Designing a minibinder against an SRPBCC family protein

The target is an SRPBCC family protein from an Alphaproteobacteria bacterium: MKTTTIAAALLALGTGTAMAQPADWLTMRLTADIAKPAPVAWKLVGGDDWCGIAKYLDVKSCHIDKGKGEVGSLRTINGTILEIAVARTPLSYTYAQPAAANFYHGTMAVEPVNATHSRLVYTLIWNQTAVGDAKAQAEARDSRKTRFQAAVDKMAAAANKAP

Starting binder: SEELEEELKELKKILEAMLKITEKAAKEEKSIEVDIVKIGIKDLIRAIDEIHGVSDEELERKIEEWGGMIINLAKILARILRRLQ

Structure prediction before any mutation:
């Protein structure tokens, strides 16, 4: 995108509405089983640490800009990917990327299965229309599935190994 | 390349102008949206200042990515400014 295109877009923001293209919301649900009660599993996967996910997603950096994971908390991934916590329960949080065109948001959660077992559930949601053509959309799906399932597996493995 | 380096300078000028506007808005409104815009702008300025040792192809991809982020931050800033009127 050329700088002249950026300048024109900034001017257009002050004058009118753009016609929205239909959204195509994708929901991707990734899971792994943990042989621990849900509250224990939540702590073991780093759910109480706002940047705890960084060691499992193989990111270059995670910087806490504000908060500790409560709604309104901010973190920056890899120096430029700003994320905000938009929902929180005792065993889950949802974050969004406010600068992303695709409106990506994700939820990390631990669900009880029974008194001794739980399930880590990672849900990714984004608007595929904003990603590009069908090829770009498929590449984004495959890339995120591979990367996030590997992270989910690593988190579950670490939790299962803990005493 | 010299052309891509000039584009970086122009993106930084836009970001610096947006930052001044955002800091003035922050005096009038304390909100998560102001925090998002301010932090996002500062992140991009730092990324521009720190980028080096990349191919022209990678730099062009970064400029396009950063341009899209600037537009989205500007949309949030415009919303802030409209409610301060």
């Amino acid at each position: 995108m050329k700088t002249t295109t950026i300048a024109a877009a900034l001017l257009a923001l002050g004058t009118g509405t753009a016609m929205a293209q239909p959204a195509d919301w994708l929901t991707m649900r990734l899971t792994a089983d943990i042989a621990k009660p849900a509250p224990v599993a939540w702590k073991l996967v780093g759910g109480d640490d706002w940047c705890g996910i960084a060691k499992y997603l193989d990111v270059k950096s995670c910087h806490i800009d504000k908060g500790k994971g409560e709604v309104g908390s901010l973190r920056t991934i890899n120096g430029t990917i700003l994320e905000i916590a938009v929902a929180r329960t005792p065993l889950s949080y949802t974050y969004a990327q406010p600068a992303a065109a695709n409106f990506y948001h994700g939820t990390m959660a631990v669900e009880p299965v029974n008194a001794t077992h739980s399930r880590l559930v990672y849900t990714l949601i984004w608007n595929q229309t904003a990603v590009g053509d069908a090829k770009a959309q498929a590449e984004a799906r495959d890339s995120r599935k591979t990367r996030f399932q590997a992270a989910v597996d690593k988190m579950a493995a670490a939790a299962n190994k803990a005493p | 390349s010299e052309e891509l380096e000039e584009e970086l300078k122009e993106l930084k000028k836009i970001l610096e102008a947006m930052l001044k506007i955002t800091e003035k808005a922050a005096k009038e409104e304390k909100s998560i949206e102001v925090d998002i815009v301010k932090i996002g702008i500062k992140d991009l300025i730092r990324a521009i200042d720190e980028i080096h040792g990349v191919s022209d192809e990678e730099l062009e991809r970064k400029i396009e990515e950063w341009g899209g982020m600037i537009i989205n931050l500007a949309k949030i800033l415009a919303r802030i400014l409209r409610r301060l009127q």

All structures and binding outcomes described here are computed predictions, not measurements.

1. The starting binder serves as the reference, meaning the best design so far. Its Leu11 rests against target Ile6, and its Leu44 against target Thr80. True or false: a variant with Leu11→Ala and Leu44→Glu is predicted to outperform the reference? Result: False, it is predicted to bind far worse, and the reference stays. The variant cannot be placed reliably on the target. Shrinking one hydrophobic side chain and charging another probably undermines the packing, though either swap could be responsible.

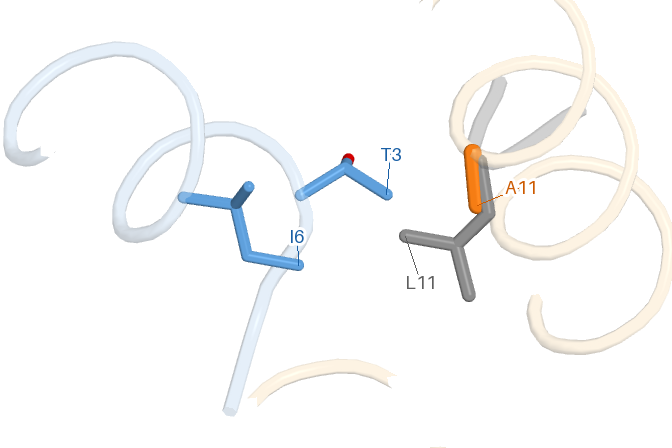
Leu11→Ala, overlaid on the reference pose near target Thr3 and Ile6, with the old side chain gray, the new one orange and target residues blue. Only one of the repeated predictions is pictured each time, with dashes for its possible hydrogen bonds; only those that persist from model to model count as bonds in the text.

2. Binder Asp43 hydrogen-bonds to target Thr76, lies against it and Gly79, and sits near the like-charged target Asp65. Binder Lys75 leans on target Leu13. Is a variant with Asp43→Ser and Lys75→Ile expected to bind worse? Result: Yes, worse, so both swaps are dropped. Ile75 still meets Leu13, but Ser43 only grazes target Thr76, Gly79 and Thr80. Serine may be too short to keep the hydrogen bond, although its effect is not isolated.

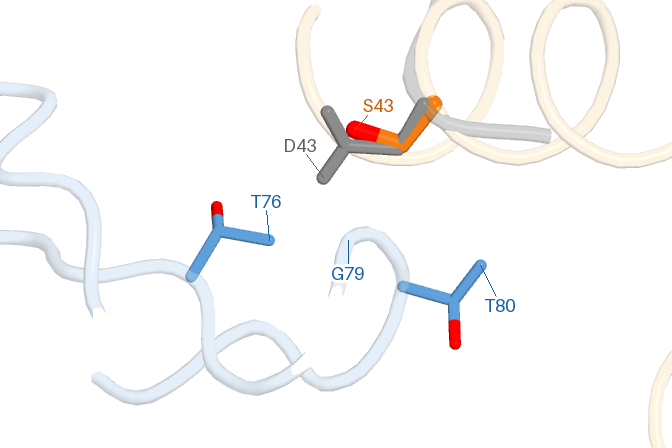
Asp43→Ser beside target Thr76, Gly79 and Thr80.

3. Would Asp43→Trp alone, replacing the binder's hydrogen-bond partner for target Thr76, hurt the predicted grip? Result: Yes, it weakens modelled binding greatly and is discarded. No dependable bound arrangement emerges. The large indole ring probably cannot fit where a small polar group sat.

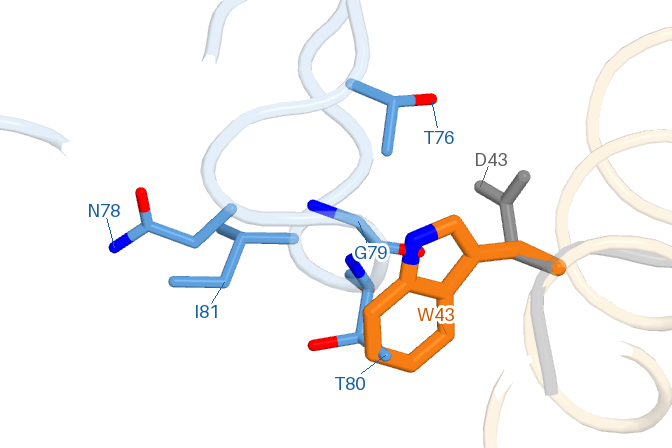
Asp43→Trp, overlaid on the reference pose near target Thr76, Asn78, Gly79, Thr80 and Ile81.

4. Binder Asp43 still bonds to target Thr76, close to target Asp65. How would Asp43→Asn change the binder's engagement? Result: It greatly strengthens predicted engagement, and this variant becomes the reference. Asn43 keeps the hydrogen bond to Thr76. The likely reason for the gain is that a neutral amide escapes repulsion from Asp65 while, unlike serine or tryptophan, preserving aspartate's size and reach.

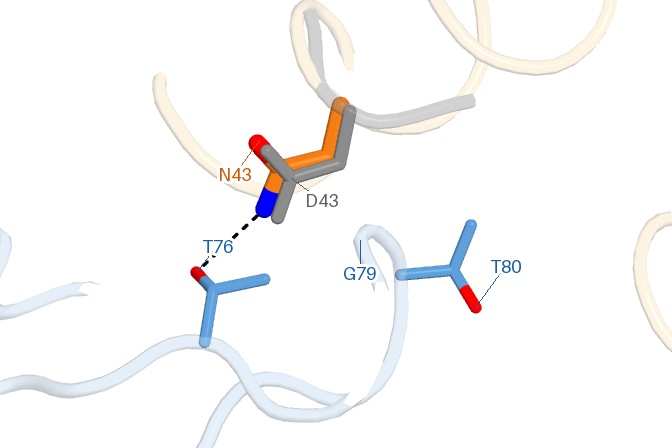
Asp43→Asn beside target Thr76, Gly79 and Thr80.

5. Binder Glu10 lies against target Thr3, while binder Ala74 brushes target Leu10 and Leu13. True or false: with Glu10→Val and Ala74→Arg, the design is predicted to bind less tightly than the reference? Result: False; predicted binding is roughly equal, and neither swap is kept. Val10 skims target Ala7, and Arg74 skims target Leu10 and Gly14. Binder Ile14 and Ile70 settle onto Leu10 as contacts with target Met1 and Leu13 disappear, so gains and losses may cancel.

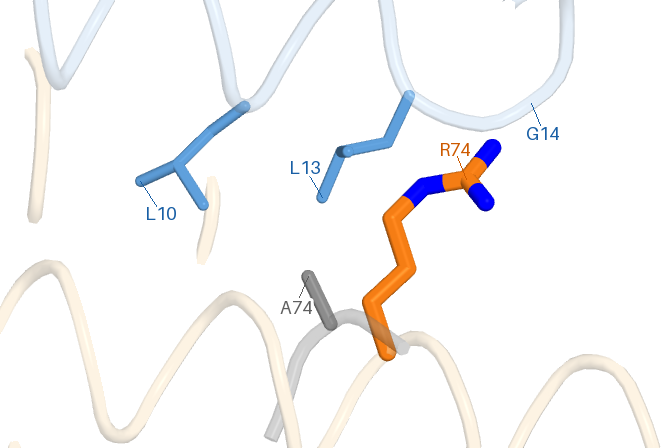
Ala74→Arg near target Leu10, Leu13 and Gly14.

6. In the binder's third helix, Gly68 just reaches target Ala99, while Asn72 rests on that residue and hydrogen-bonds to its backbone. What's the binding outcome of Gly68→Ser with Asn72→Pro? Result: A predicted improvement, and both swaps join Asn43 in the reference. Ser68 touches Ala99 only lightly, and Pro72 sits against it without the hydrogen bond. Proline's rigid, nonpolar ring may suit this target loop, but the gain belongs to the pair.

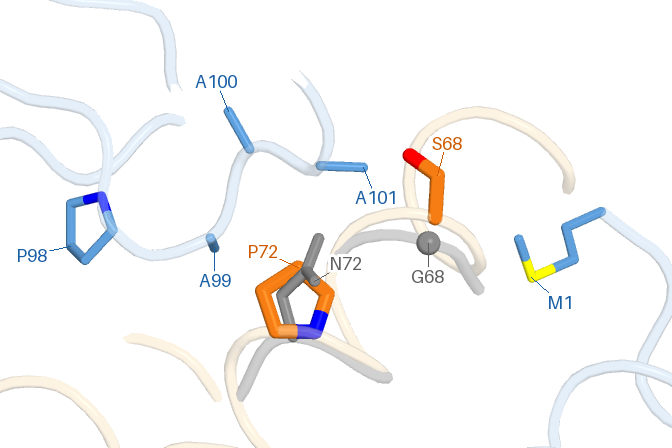
Asn72→Pro and Gly68→Ser near target Met1 and the loop from Pro98 to Ala101.

7. Binder Arg61, in the third helix, has no lasting contact with the target. True or false: Arg61→Lys would outperform the reference? Result: False, the two are predicted to tie, and Arg61 stays. Lysine finds no steady partner either, so trading one positive side chain for another here probably matters little.

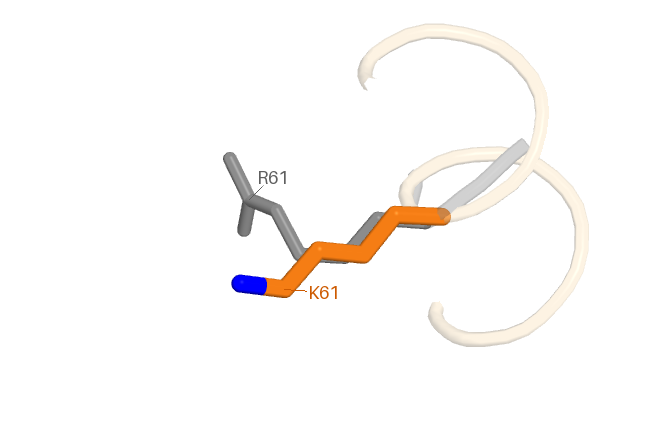
Arg61→Lys, with no target residue close enough to draw.

8. Binder Trp66 grazes target Thr80, and binder Pro72 rests on target Ala99. Is a variant with Trp66→Tyr and Pro72→Asn going to bind worse? Result: Yes, predicted binding is worse, and the reference stands. Tyr66 keeps the faint touch on Thr80, and Asn72 regains its hydrogen bond to the Ala99 backbone. This suggests that proline is worth more here than that bond, although losing tryptophan could also explain the drop.

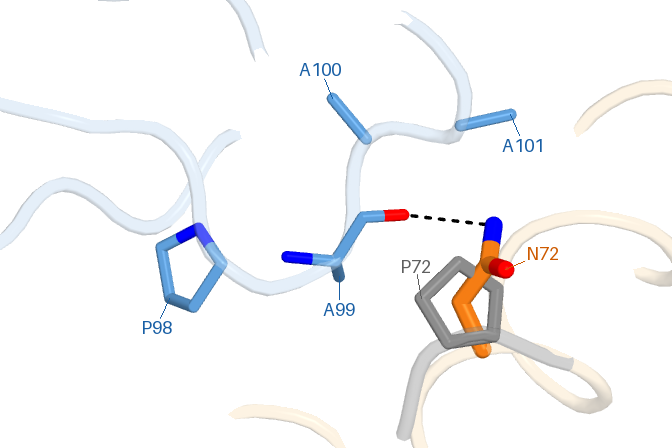
Pro72→Asn beside target Pro98, Ala99, Ala100 and Ala101.

9. Binder Glu10 contacts target Thr3, and binder Lys75 contacts target Leu13. Would Glu10→Lys with Lys75→His hurt the binder's grip? Result: Yes, it weakens computed binding, and both swaps are dropped. The new residues keep the same partners, and binder Glu7 even gains a hydrogen bond to Thr3, so the contacts do not explain the loss. A new positive charge near target Lys2 is one possible cause.

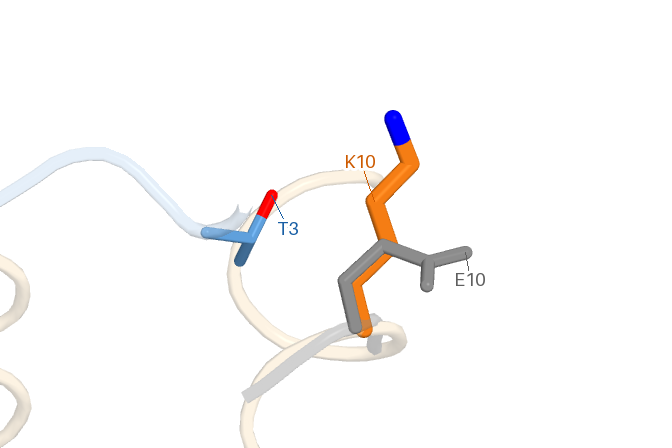
Glu10→Lys beside target Thr3.

10. Binder Glu64 now only brushes target Met1, while binder Leu73 presses on target Ala99. How would Glu64→Gln with Leu73→Phe change engagement? Result: It leaves predicted engagement about the same, so the reference is unchanged. Gln64 has no steady partner, and Phe73 takes over the contact with Ala99. The aromatic ring seems to add little against so small a side chain.

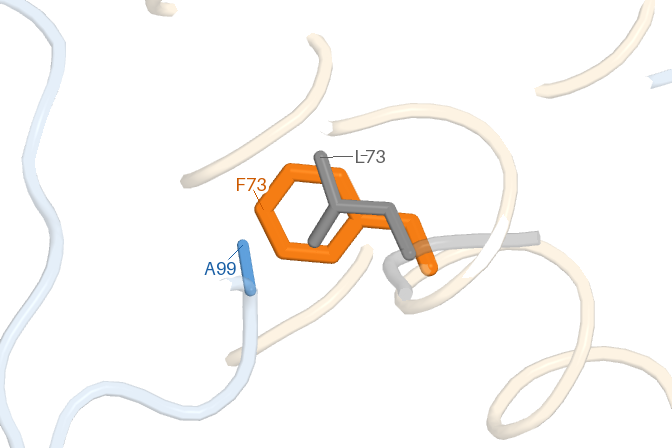
Leu73→Phe beside target Ala99.

11. Binder Ser68 lightly touches target Ala99. True or false: the Ser68→Lys variant is expected to bind less tightly than the reference? Result: False; modelled binding is roughly equal, and Ser68 stays. Lys68 reaches target Met1, and binder Glu64 also settles against it. Contacts at the very end of a chain, which is often mobile, may be worth little.

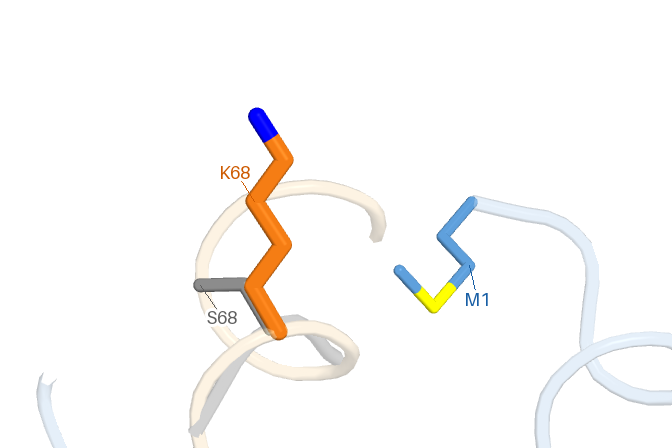
Ser68→Lys beside target Met1.

12. Ile14, in the binder's first helix, skims target Thr3, Ile6 and Leu10, while binder Ser68 skims target Ala99. What's the binding outcome of Ile14→His with Ser68→Ile? Result: A large predicted reduction, and the variant is set aside. Neither new residue holds a steady target contact. Losing such faint touches hardly explains the size of the drop. Polar histidine may suit its nonpolar surroundings poorly, or branched isoleucine may fit badly where flexible lysine is tolerated.

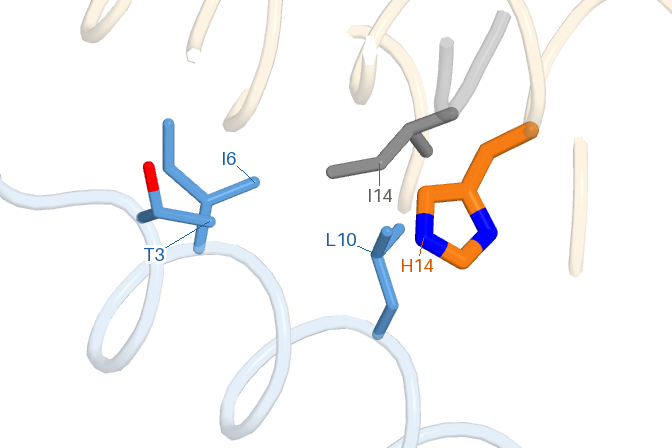
Ile14→His near target Thr3, Ile6 and Leu10.

13. Binder Glu6 has no steady partner on the target, and binder Ser68 just reaches target Ala99. True or false: Glu6→Lys with Ser68→Lys would outperform the reference? Result: False, the prediction is a tie, and neither swap is kept. Lys6 makes no lasting contact, while Lys68 grazes target Met1 and Ala99. Since Ser68→Lys also ties on its own, the charge at position 6 appears unimportant.

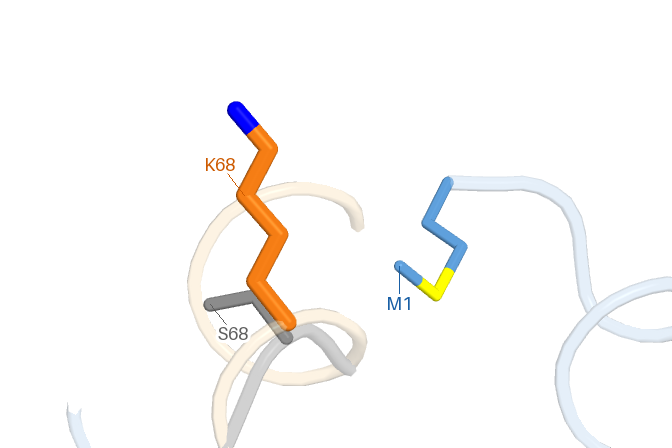
Ser68→Lys near target Met1.

14. Ala17 and Glu23, in the binder's first helix, make no consistent contact with the target. Is a variant with Ala17→Lys and Glu23→Lys going to bind worse? Result: No, it is predicted to bind about equally, and the reference stays. Neither lysine engages the target steadily, which probably explains the tie. Binder Ile71 picks up a contact with target Leu10, to no evident benefit.

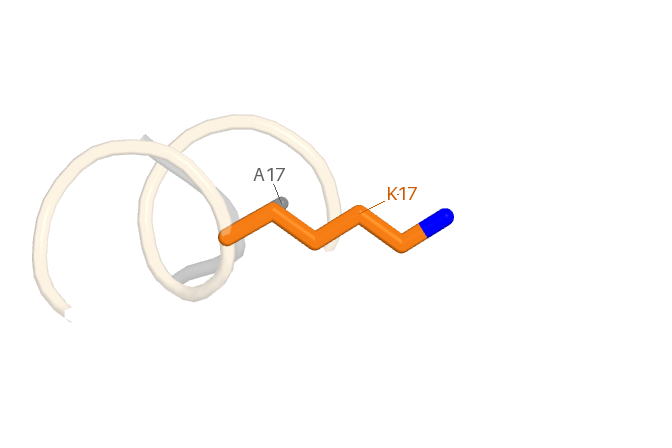
Ala17→Lys, with no target residue close enough to draw.

15. Leu44, in the binder's second helix, sits against Thr80 on a target strand. Would Leu44→Thr hurt the binder's grip? Result: Yes, it sharply weakens predicted binding, so Leu44 stays. Thr44 scarcely reaches Thr80, and binder Ile32 loses target Ile84, although binder Ile70 gains target Leu10. A shorter, more polar side chain probably seats the helix less well, which also fits the outcome with Leu44→Glu in trial 1.

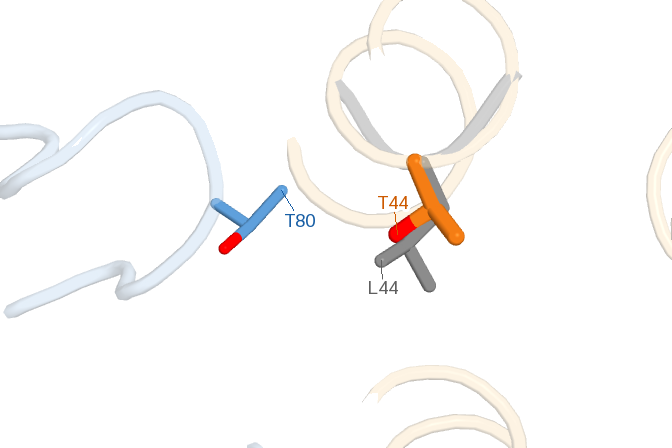
Leu44→Thr beside target Thr80.

16. Binder Ile63, in the third helix, makes glancing contact with target Met1. What's the binding outcome of Ile63→Leu? Result: No meaningful shift is predicted, and Ile63 stays. Leu63 touches Met1 just as lightly, so these similar side chains seem interchangeable at the edge of the interface.

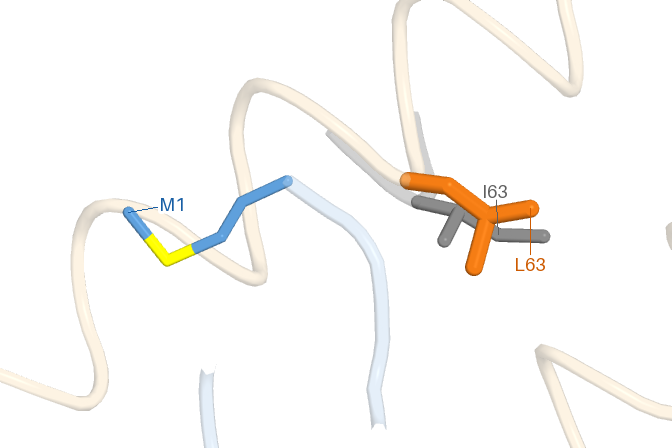
Ile63→Leu near target Met1.

The best design overall comes from trial 6. It carries Asp43→Asn, Gly68→Ser and Asn72→Pro, and is predicted to bind far better than the starting binder, with a confidently modelled interface.

Final binder: SEELEEELKELKKILEAMLKITEKAAKEEKSIEVDIVKIGIKNLIRAIDEIHGVSDEELERKIEEWGSMIIPLAKILARILRRLQ

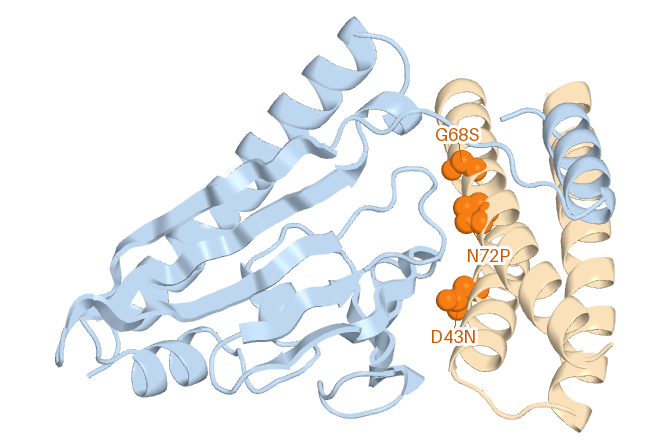
The final complex, with the target pale blue, the binder pale orange and the side chains that differ from the start as orange spheres.

What does this target want from a binder? The predictions most clearly favor two neighbors in the binder's second helix: a compact, neutral amide at position 43 that bonds to target Thr76 without repelling Asp65, and a hydrophobic leucine at 44 against target Thr80. Along the same helix, binder Ile32, Ile36 and Ile39 cover a patch including target Leu74, Leu82, Ile84 and Pro98, and binder Asp35 forms a salt bridge with target Lys66, though no trial swaps these four.

In the third helix, the predictions favor nonpolar side chains around target Ala99: binder Met69, Leu73 and Pro72, the last accompanied by Ser68. Binder Ile70 and Ile71 meet target Ile6, Met1 and Ala9, while binder Glu10 and Lys75 rest on target Thr3 and Leu13.

The predictions argue against negative charge or a bulky ring at binder position 43, and against a short polar residue at 44. Ser43, Glu44, Ala11, His14, Ile68, Tyr66, Asn72, Lys10 and replacements for Lys75 also deserve caution, although the evidence against them comes only from paired swaps. The changes tried at binder positions 6, 17, 23, 61 and 63, at or beyond the rim of the interface, make little difference to predicted binding.